The starting design was a 119-residue nanobody modelled against an arthropod peptide-methionine (R)-S-oxide reductase, where it sat on a surface made mostly of loops.

Target sequence: MATSFVVDRENLKQRLTNLQYNVTQNGYTEEPFTGEYNNCNDGGIYSCIVCEQQLFTSETKYESGCGWPAFFDSLDMNKLCFKPDYKKAPRIRTEITCAKCDAHLGHLFENGPKPTGKRYCINSASLKFERFPQQHS

Starting nanobody: QVKLQESGGGLVQPGESLTLSCAVSVRISEYYSTGWYRQAPGKQREMVASIGRDGSTNYLDSVKGRFTVSRDNTKNTVKLQMNSLKPEDTAIYYCNAVEWDEDDADVYWGQGTQVTVSS

In silico complex, binder last:
């Protein structure tokens, strides 16, 4: 049995906004087109807001038009867990959680662009962005 | 199954205006977001103007004051009025519609219309 990250929920409530807490801990989805990173085009790394595990790079972020941050690939699939989501049976969706802390991130869809054909549809509220150092600055 | 058809693109001189129109093949009057995106060669597609489900509009900073997006839900038409066009506005322009089912989205794209502003 793998060692898991232990989440202190009282600490999370103190340091996360209500939206961030509800998205990551209670599986809420932020309203479309409202997320901080929906229109972010800066180069950098997106990490889990709960445990800071690096999850996505800006190089795989693309404009899906869906109203949430979308990525066609992850940094490392081992840092994500993919779980069946039966809430909309008979349609079964794939939930994405952070492999380290089990924070809800969003859902995986198969209607993404090449090369993967995948759309990682992720709540901004589950992410923390760190910009790459700029050259010449 | 939603189909979108753009029209109104063309070749224009700097400073001129164009109106792009997007006809949508089915009713999209519910919790739909619609908008206009563009893609220049070698660049990522970027949002130019959007209309949220509450009717609020958003614009790319470089087009604010020059472009106006509008939507007629009863006619299933989305328009982009582009004034004071510049060479950097040259791109293929796409309209889209987003149909939400709670926390899931189906995104529909048109085939695009070319806008070329001579340099």

All structures and outcomes described here were computed, and none was confirmed by experiment. Residues are numbered sequentially along each chain, without an antibody numbering scheme.

The binder's CDR3 loop supplied most of the contacts. Its Asp101, Asp103 and Asp104 formed salt bridges with a basic patch comprising target Lys88, Arg91 and Arg93, while its Val98, Trp100, Ala105 and Val107 covered target Pro32, Gly65, Cys66 and Trp68. Ser33 in CDR1 rested on target Phe33, and Arg53 in CDR2 paired with target Glu31. From the framework, Tyr37 and Trp109 both lay against target Gly65.

The first variant carried E102R/D103T. Binder Glu102 had rested against target Lys88, while Asp103 had hydrogen-bonded to target Thr29 and formed salt bridges with Lys88 and Arg93. With these substitutions, the binder was predicted to grip the target more loosely than the starting design, which remained the current lead. The variant could not be placed reliably. Removing two acids and adding an arginine probably made the loop a poorer match for the basic patch.

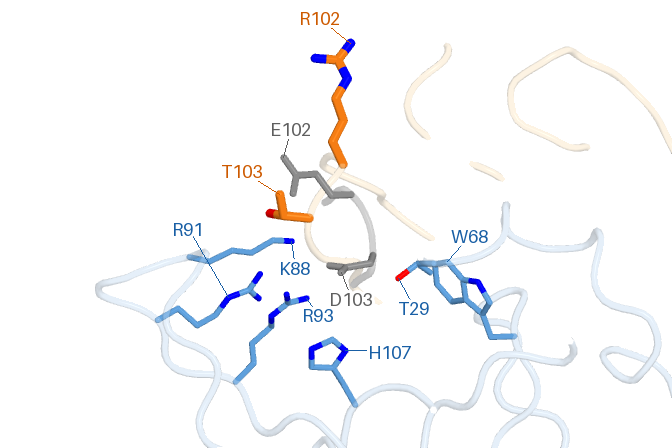
E102R/D103T is laid onto the earlier design's pose near target Thr29, Lys88 and Arg93, with old side chains gray, new ones orange and target residues blue. Here and below, any dashes link polar atoms that lie close in one sampled model; only those that persist from model to model count as bonds in the text.

Next came G52F/W100I. Gly52 in CDR2 had made no consistent contact, and Trp100 in CDR3 had lain against target Pro32 and Trp68. Predicted binding improved, and this variant became the current lead. Phe52 now met target Phe33, Ile100 kept only the Pro32 contact, and binder Asn96 lost a hydrogen bond to the backbone of target Gly65. The new aromatic packing may have outweighed those losses, although neither substitution was tested alone.

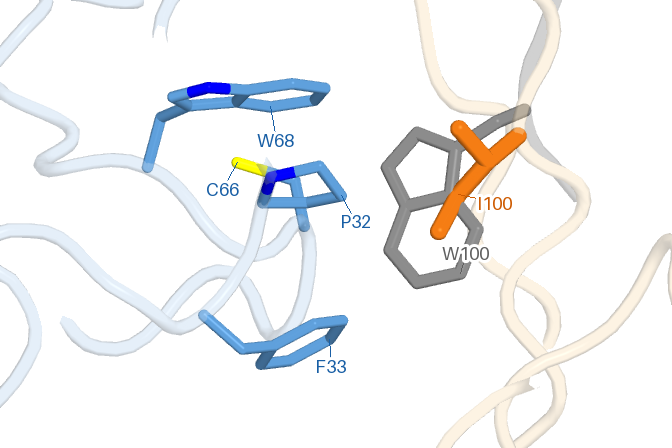
W100I is shown with target Pro32, Phe33, Cys66 and Trp68.

In A105I/V107W, the binder gave up Ala105, which had touched target Trp68, and Val107, which had covered target Gly65 and Cys66. Modelled binding deteriorated sharply, and no dependable pose emerged. Both replacements were bulkier, so a plausible explanation is that this stretch of CDR3 lay too close to the target to accommodate them.

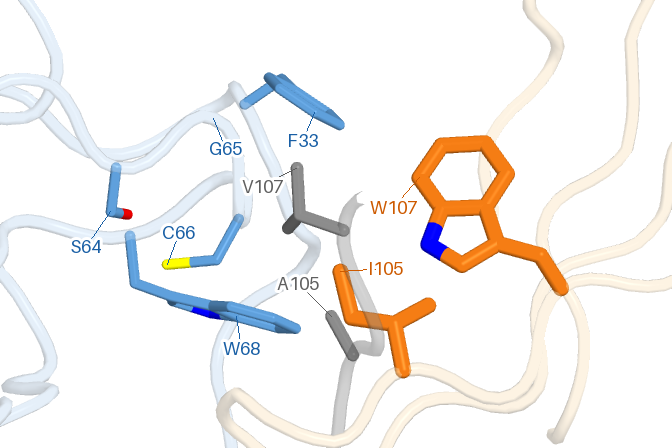
A105I/V107W is shown with target Gly65, Cys66 and Trp68.

N58E/D103N altered binder Asn58, which had only grazed target Asn39, and Asp103, which in the current lead touched target Thr29 and paired with Lys87, Lys88 and Arg93. The variant was expected to hold the target far more loosely than the lead did. Its placement was uncertain. Asparagine has nearly the shape of aspartate but no charge, which suggests that the lost salt bridges mattered, though Glu58 may have contributed.

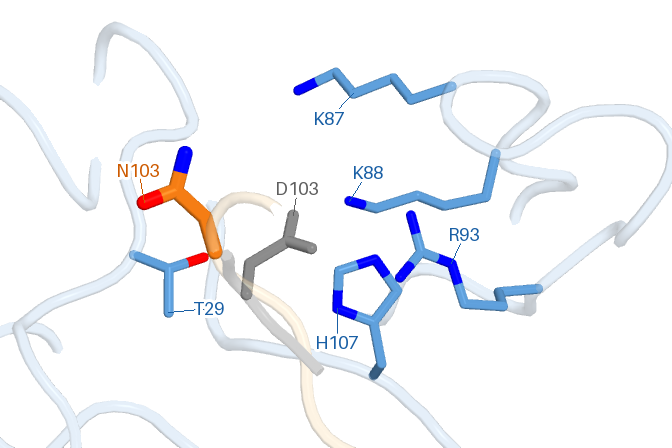
D103N is shown among target Thr29, Lys87, Lys88 and Arg93.

D104E lengthened a binder side chain that had formed a salt bridge with target Arg91 and leaned on Phe109. The computed consequence was better binding, and the substitution was carried forward. Glu104 kept those contacts and also paired with target Arg93. Its extra methylene group probably let the same negative charge reach further into the basic patch.

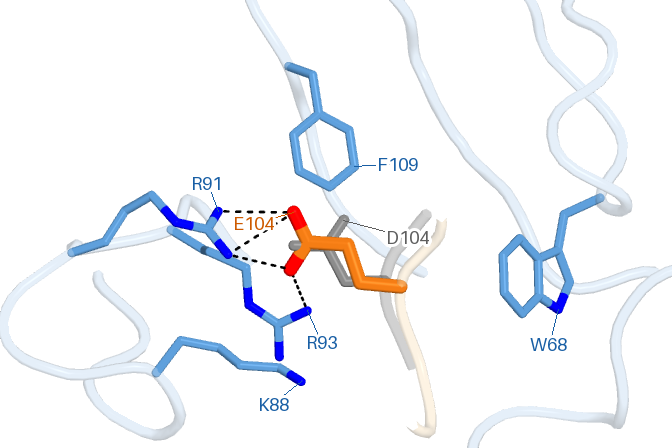
D104E is shown with target Arg91, Arg93 and Phe109.

A105F/V107M replaced binder Ala105, now against target Cys66 and Trp68, and Val107, still against target Gly65 and Cys66. Predicted binding fell far below that of the current lead, and the model settled on no clear arrangement. Methionine is more flexible than tryptophan, but this pair again added bulk. Crowding was the likely cause, though it could not be assigned to either position.

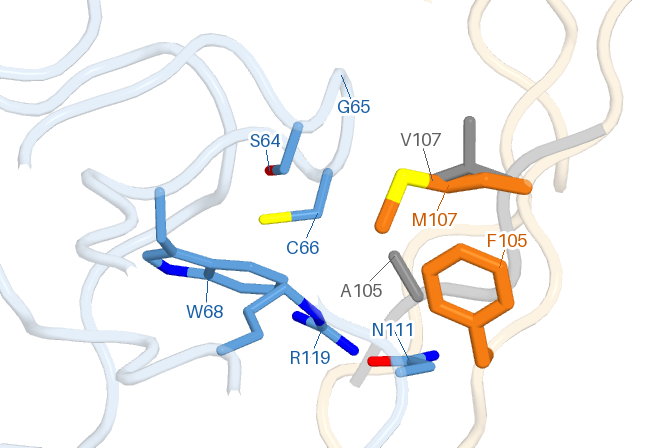
A105F/V107M is laid onto the earlier design's pose beside target Gly65, Cys66 and Trp68.

E104V put a short, branched hydrophobic residue in place of binder Glu104, the partner of target Arg91, Arg93 and Phe109. Once it was made, the modelled grip was much weaker than the current lead's. There was no trustworthy pose to inspect, but this lone substitution tied the loss to position 104. Any packing that valine could offer Phe109 apparently could not replace the salt bridges.

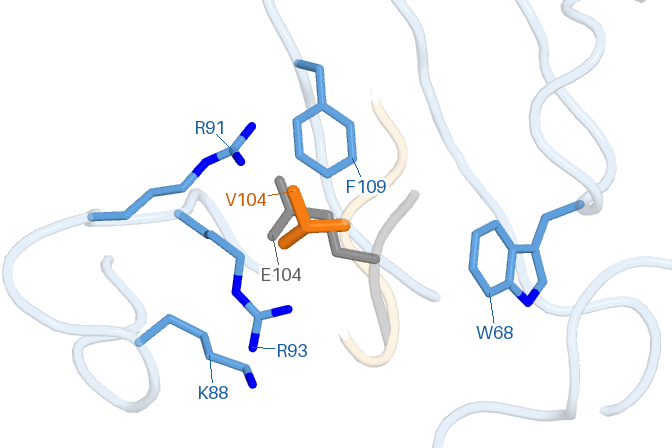
E104V is shown with target Arg91, Arg93 and Phe109.

S33D/D103G changed binder Ser33, then only brushing target Phe33, and Asp103, which lay against target Thr29 and paired with Lys87, Lys88 and Arg93. Binding worsened greatly in the prediction, leaving the new contacts unresolved. Net charge was unchanged, so the location of an acid seemed to matter more than the total. A charge beside the target's phenyl ring, or a more flexible CDR3, could also have hurt.

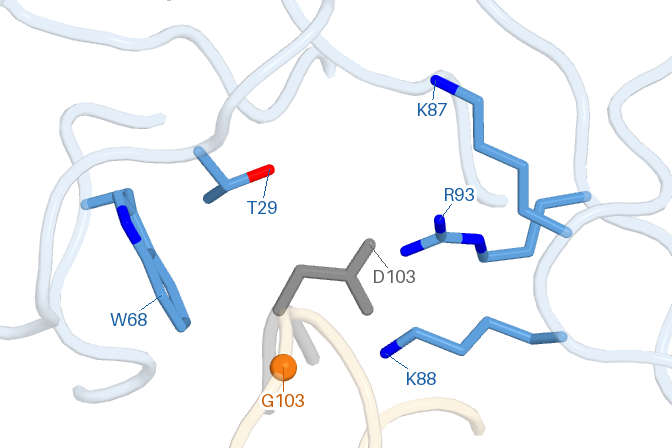
D103G is shown among target Thr29, Lys87, Lys88 and Arg93.

D103I changed that same binder aspartate alone, placing a hydrocarbon side chain where it had met target Thr29, Lys87, Lys88 and Arg93. Computed binding deteriorated steeply. Ile103 rested against Arg93 but could form no salt bridges, and binder Glu104 also lost its pairing with that arginine. Asp103 therefore appeared both to attract the basic patch and to help position its neighbour.

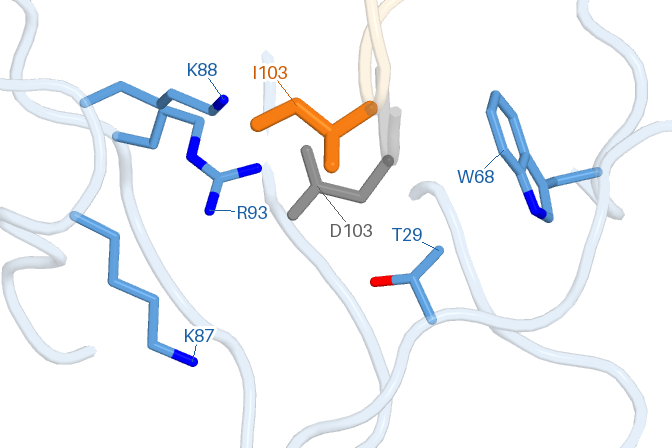
D103I is shown with target Thr29, Lys87, Lys88 and Arg93.

V98H/E104Y introduced two rings into the binder. Val98 had by now come to lie against target Phe33, and Glu104 had engaged target Arg91, Arg93 and Phe109. The variant was predicted to grip far less tightly than the current lead and had no well-defined pose. Loss of the acid could have been enough, as with valine, so the effect of His98 remained unknown.

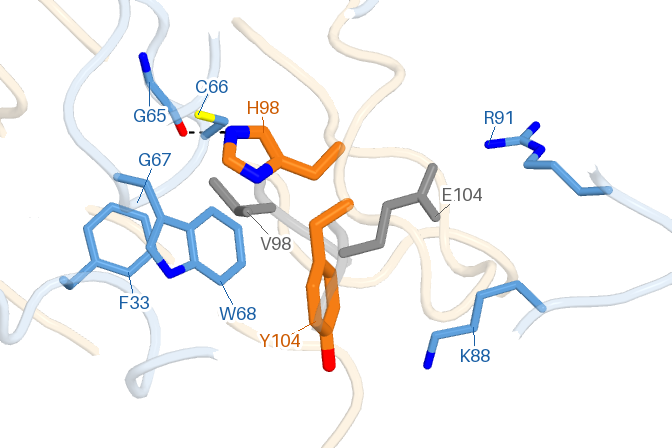
V98H/E104Y is shown with target Phe33, Cys66, Trp68 and Arg91.

E104K reversed the charge of the binder residue that had bridged target Arg91 and Arg93 beside Phe109. The predicted result was much poorer binding. No reliable complex was obtained, but lysine would be expected to repel the arginines. A long, flexible side chain was evidently not sufficient without the negative charge.

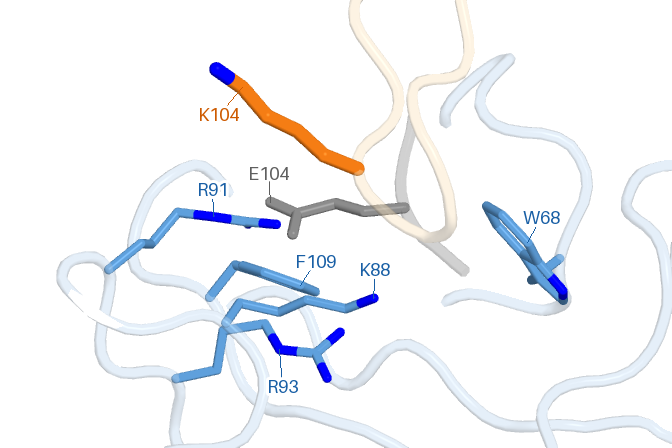
E104K is shown with target Lys88, Arg91, Arg93 and Phe109.

D101H replaced another CDR3 acid, Asp101, which had held target Lys88 through a salt bridge and a backbone hydrogen bond. Modelled binding improved, making this variant the current lead. His101 made only glancing contact with Lys88, so the contacts did not explain the gain. The result did show that a salt bridge in a model can be dispensable.

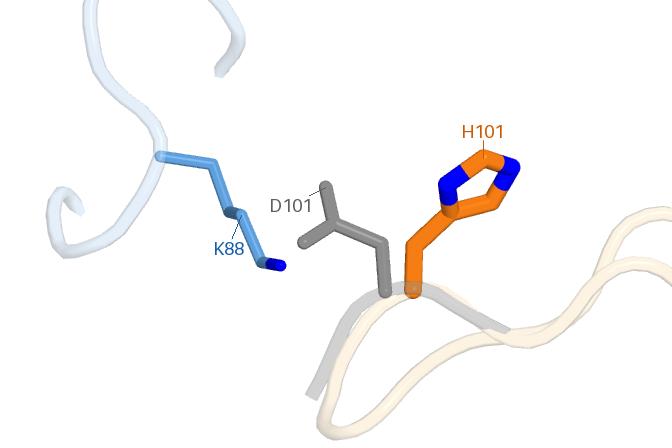
D101H is shown beside target Lys88.

S33D/E104W altered binder Ser33, now resting on target Phe33, and Glu104, still engaging target Arg91, Arg93 and Phe109. With both changes, the expected grip was far looser than the current lead's, and the binder's position could not be established. Tryptophan presumably failed to stand in for the acid at 104. Any separate cost of Asp33 stayed hidden, because both variants containing it had also lost a CDR3 acid.

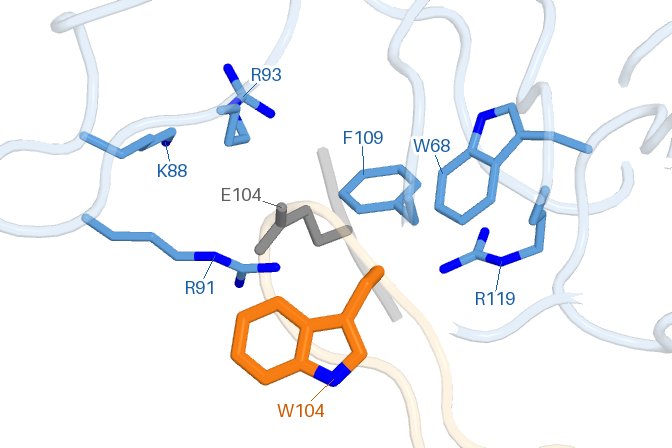
E104W is shown with target Trp68, Arg91, Arg93 and Phe109.

F52L/A105P exchanged binder Phe52, which had lain against target Phe33, and Ala105, which had touched target Cys66. Computed binding worsened by a wide margin, with no convincing pose. Leucine may have matched the target's ring less well, or proline, which restricts the backbone and lacks an amide hydrogen, may have distorted CDR3.

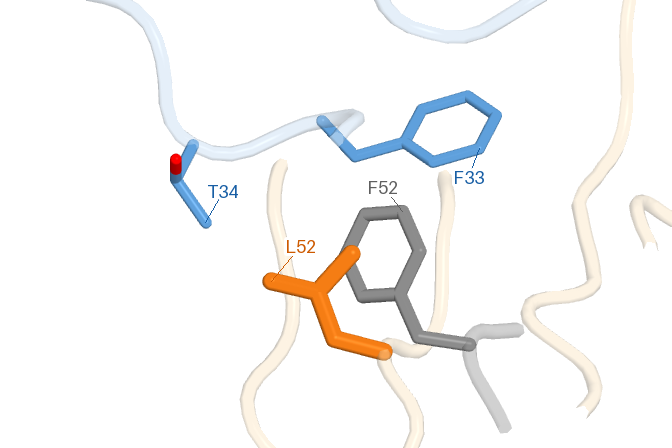
F52L is shown with target Phe33 and Thr34.

S33A/E102G trimmed two binder side chains. Ser33 had sat against target Phe33, while Glu102 had only skimmed target Trp68 and Lys88. Predicted binding improved, and both substitutions entered the current lead. Ala33 stayed on Phe33, and Gly102 lightly touched Trp68. Elsewhere, binder Tyr32 gained packing against target Pro32 and Phe33, and Ile100 reached target Trp68. Losing the hydroxyl may have suited this nonpolar surface, and glycine may have let CDR3 settle closer, but their contributions were not separated.

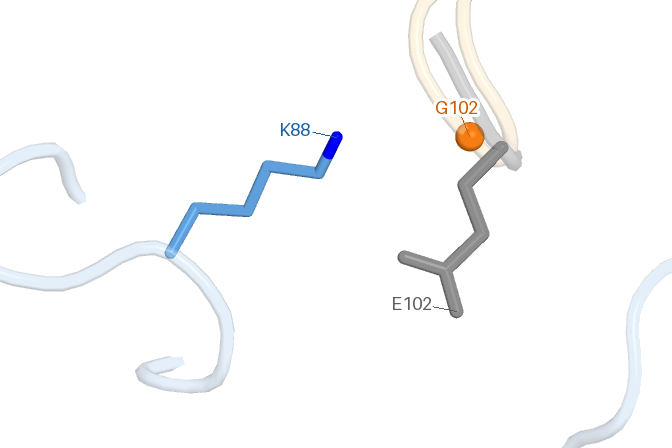
E102G is shown beside target Lys88.

H101Y replaced binder His101, which in the current lead made a backbone hydrogen bond to target Lys88. The variant was predicted to grip about as tightly as the lead and was not adopted. Tyr101 made only marginal contact with Lys88. The similar result suggests that neither ring contributed much directly to the interface.

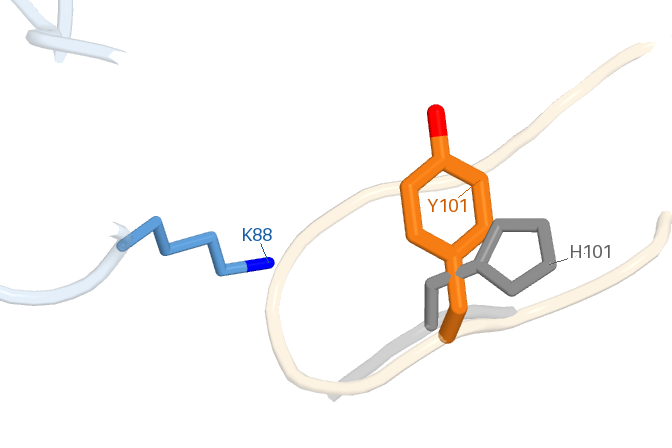
H101Y is shown beside target Lys88.

The best design overall carried S33A/G52F/W100I/D101H/E102G/D104E. It was predicted to bind far better than the starting nanobody, and its interface was modelled with confidence.

Final nanobody: QVKLQESGGGLVQPGESLTLSCAVSVRISEYYATGWYRQAPGKQREMVASIFRDGSTNYLDSVKGRFTVSRDNTKNTVKLQMNSLKPEDTAIYYCNAVEIHGDEADVYWGQGTQVTVSS

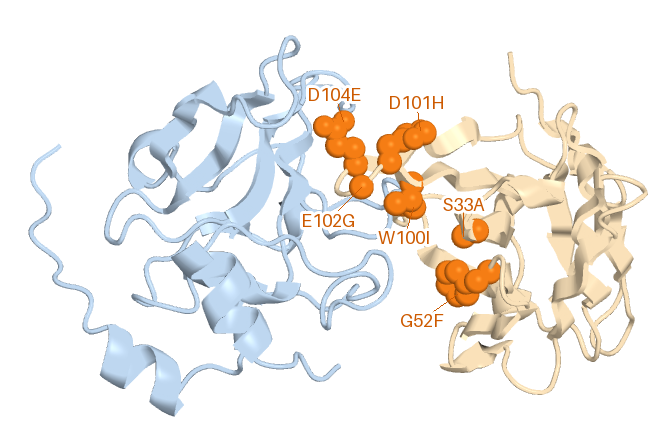
The whole final complex is shown with the target pale blue, the binder pale orange and the side chains that differ from the start as orange spheres.

Against this target, the predictions most clearly favored acids at binder positions 103 and 104. In the final model, Asp103 paired with target Lys88 and Arg93, and Glu104 with Lys88, Arg91 and Arg93. Glutamate was preferred to aspartate at 104, and every variant that removed either charge fared worse. The neighbouring positions needed no acid: histidine or tyrosine served at 101, and glycine was accepted at 102.

The predictions also favored nonpolar cover for target Pro32, Phe33 and Trp68, supplied by binder Tyr32, Ala33, Phe52, Val98 and Ile100, although the evidence there came from paired substitutions. Near target Gly65 and Cys66, they favored the binder's compact Ala105 and Val107, with framework Tyr37 and Trp109 lying alongside, untested. The changes to avoid were neutral residues at 103 or 104, a positive charge at 104, added bulk at 105 and 107 together, and leucine at 52 combined with proline at 105.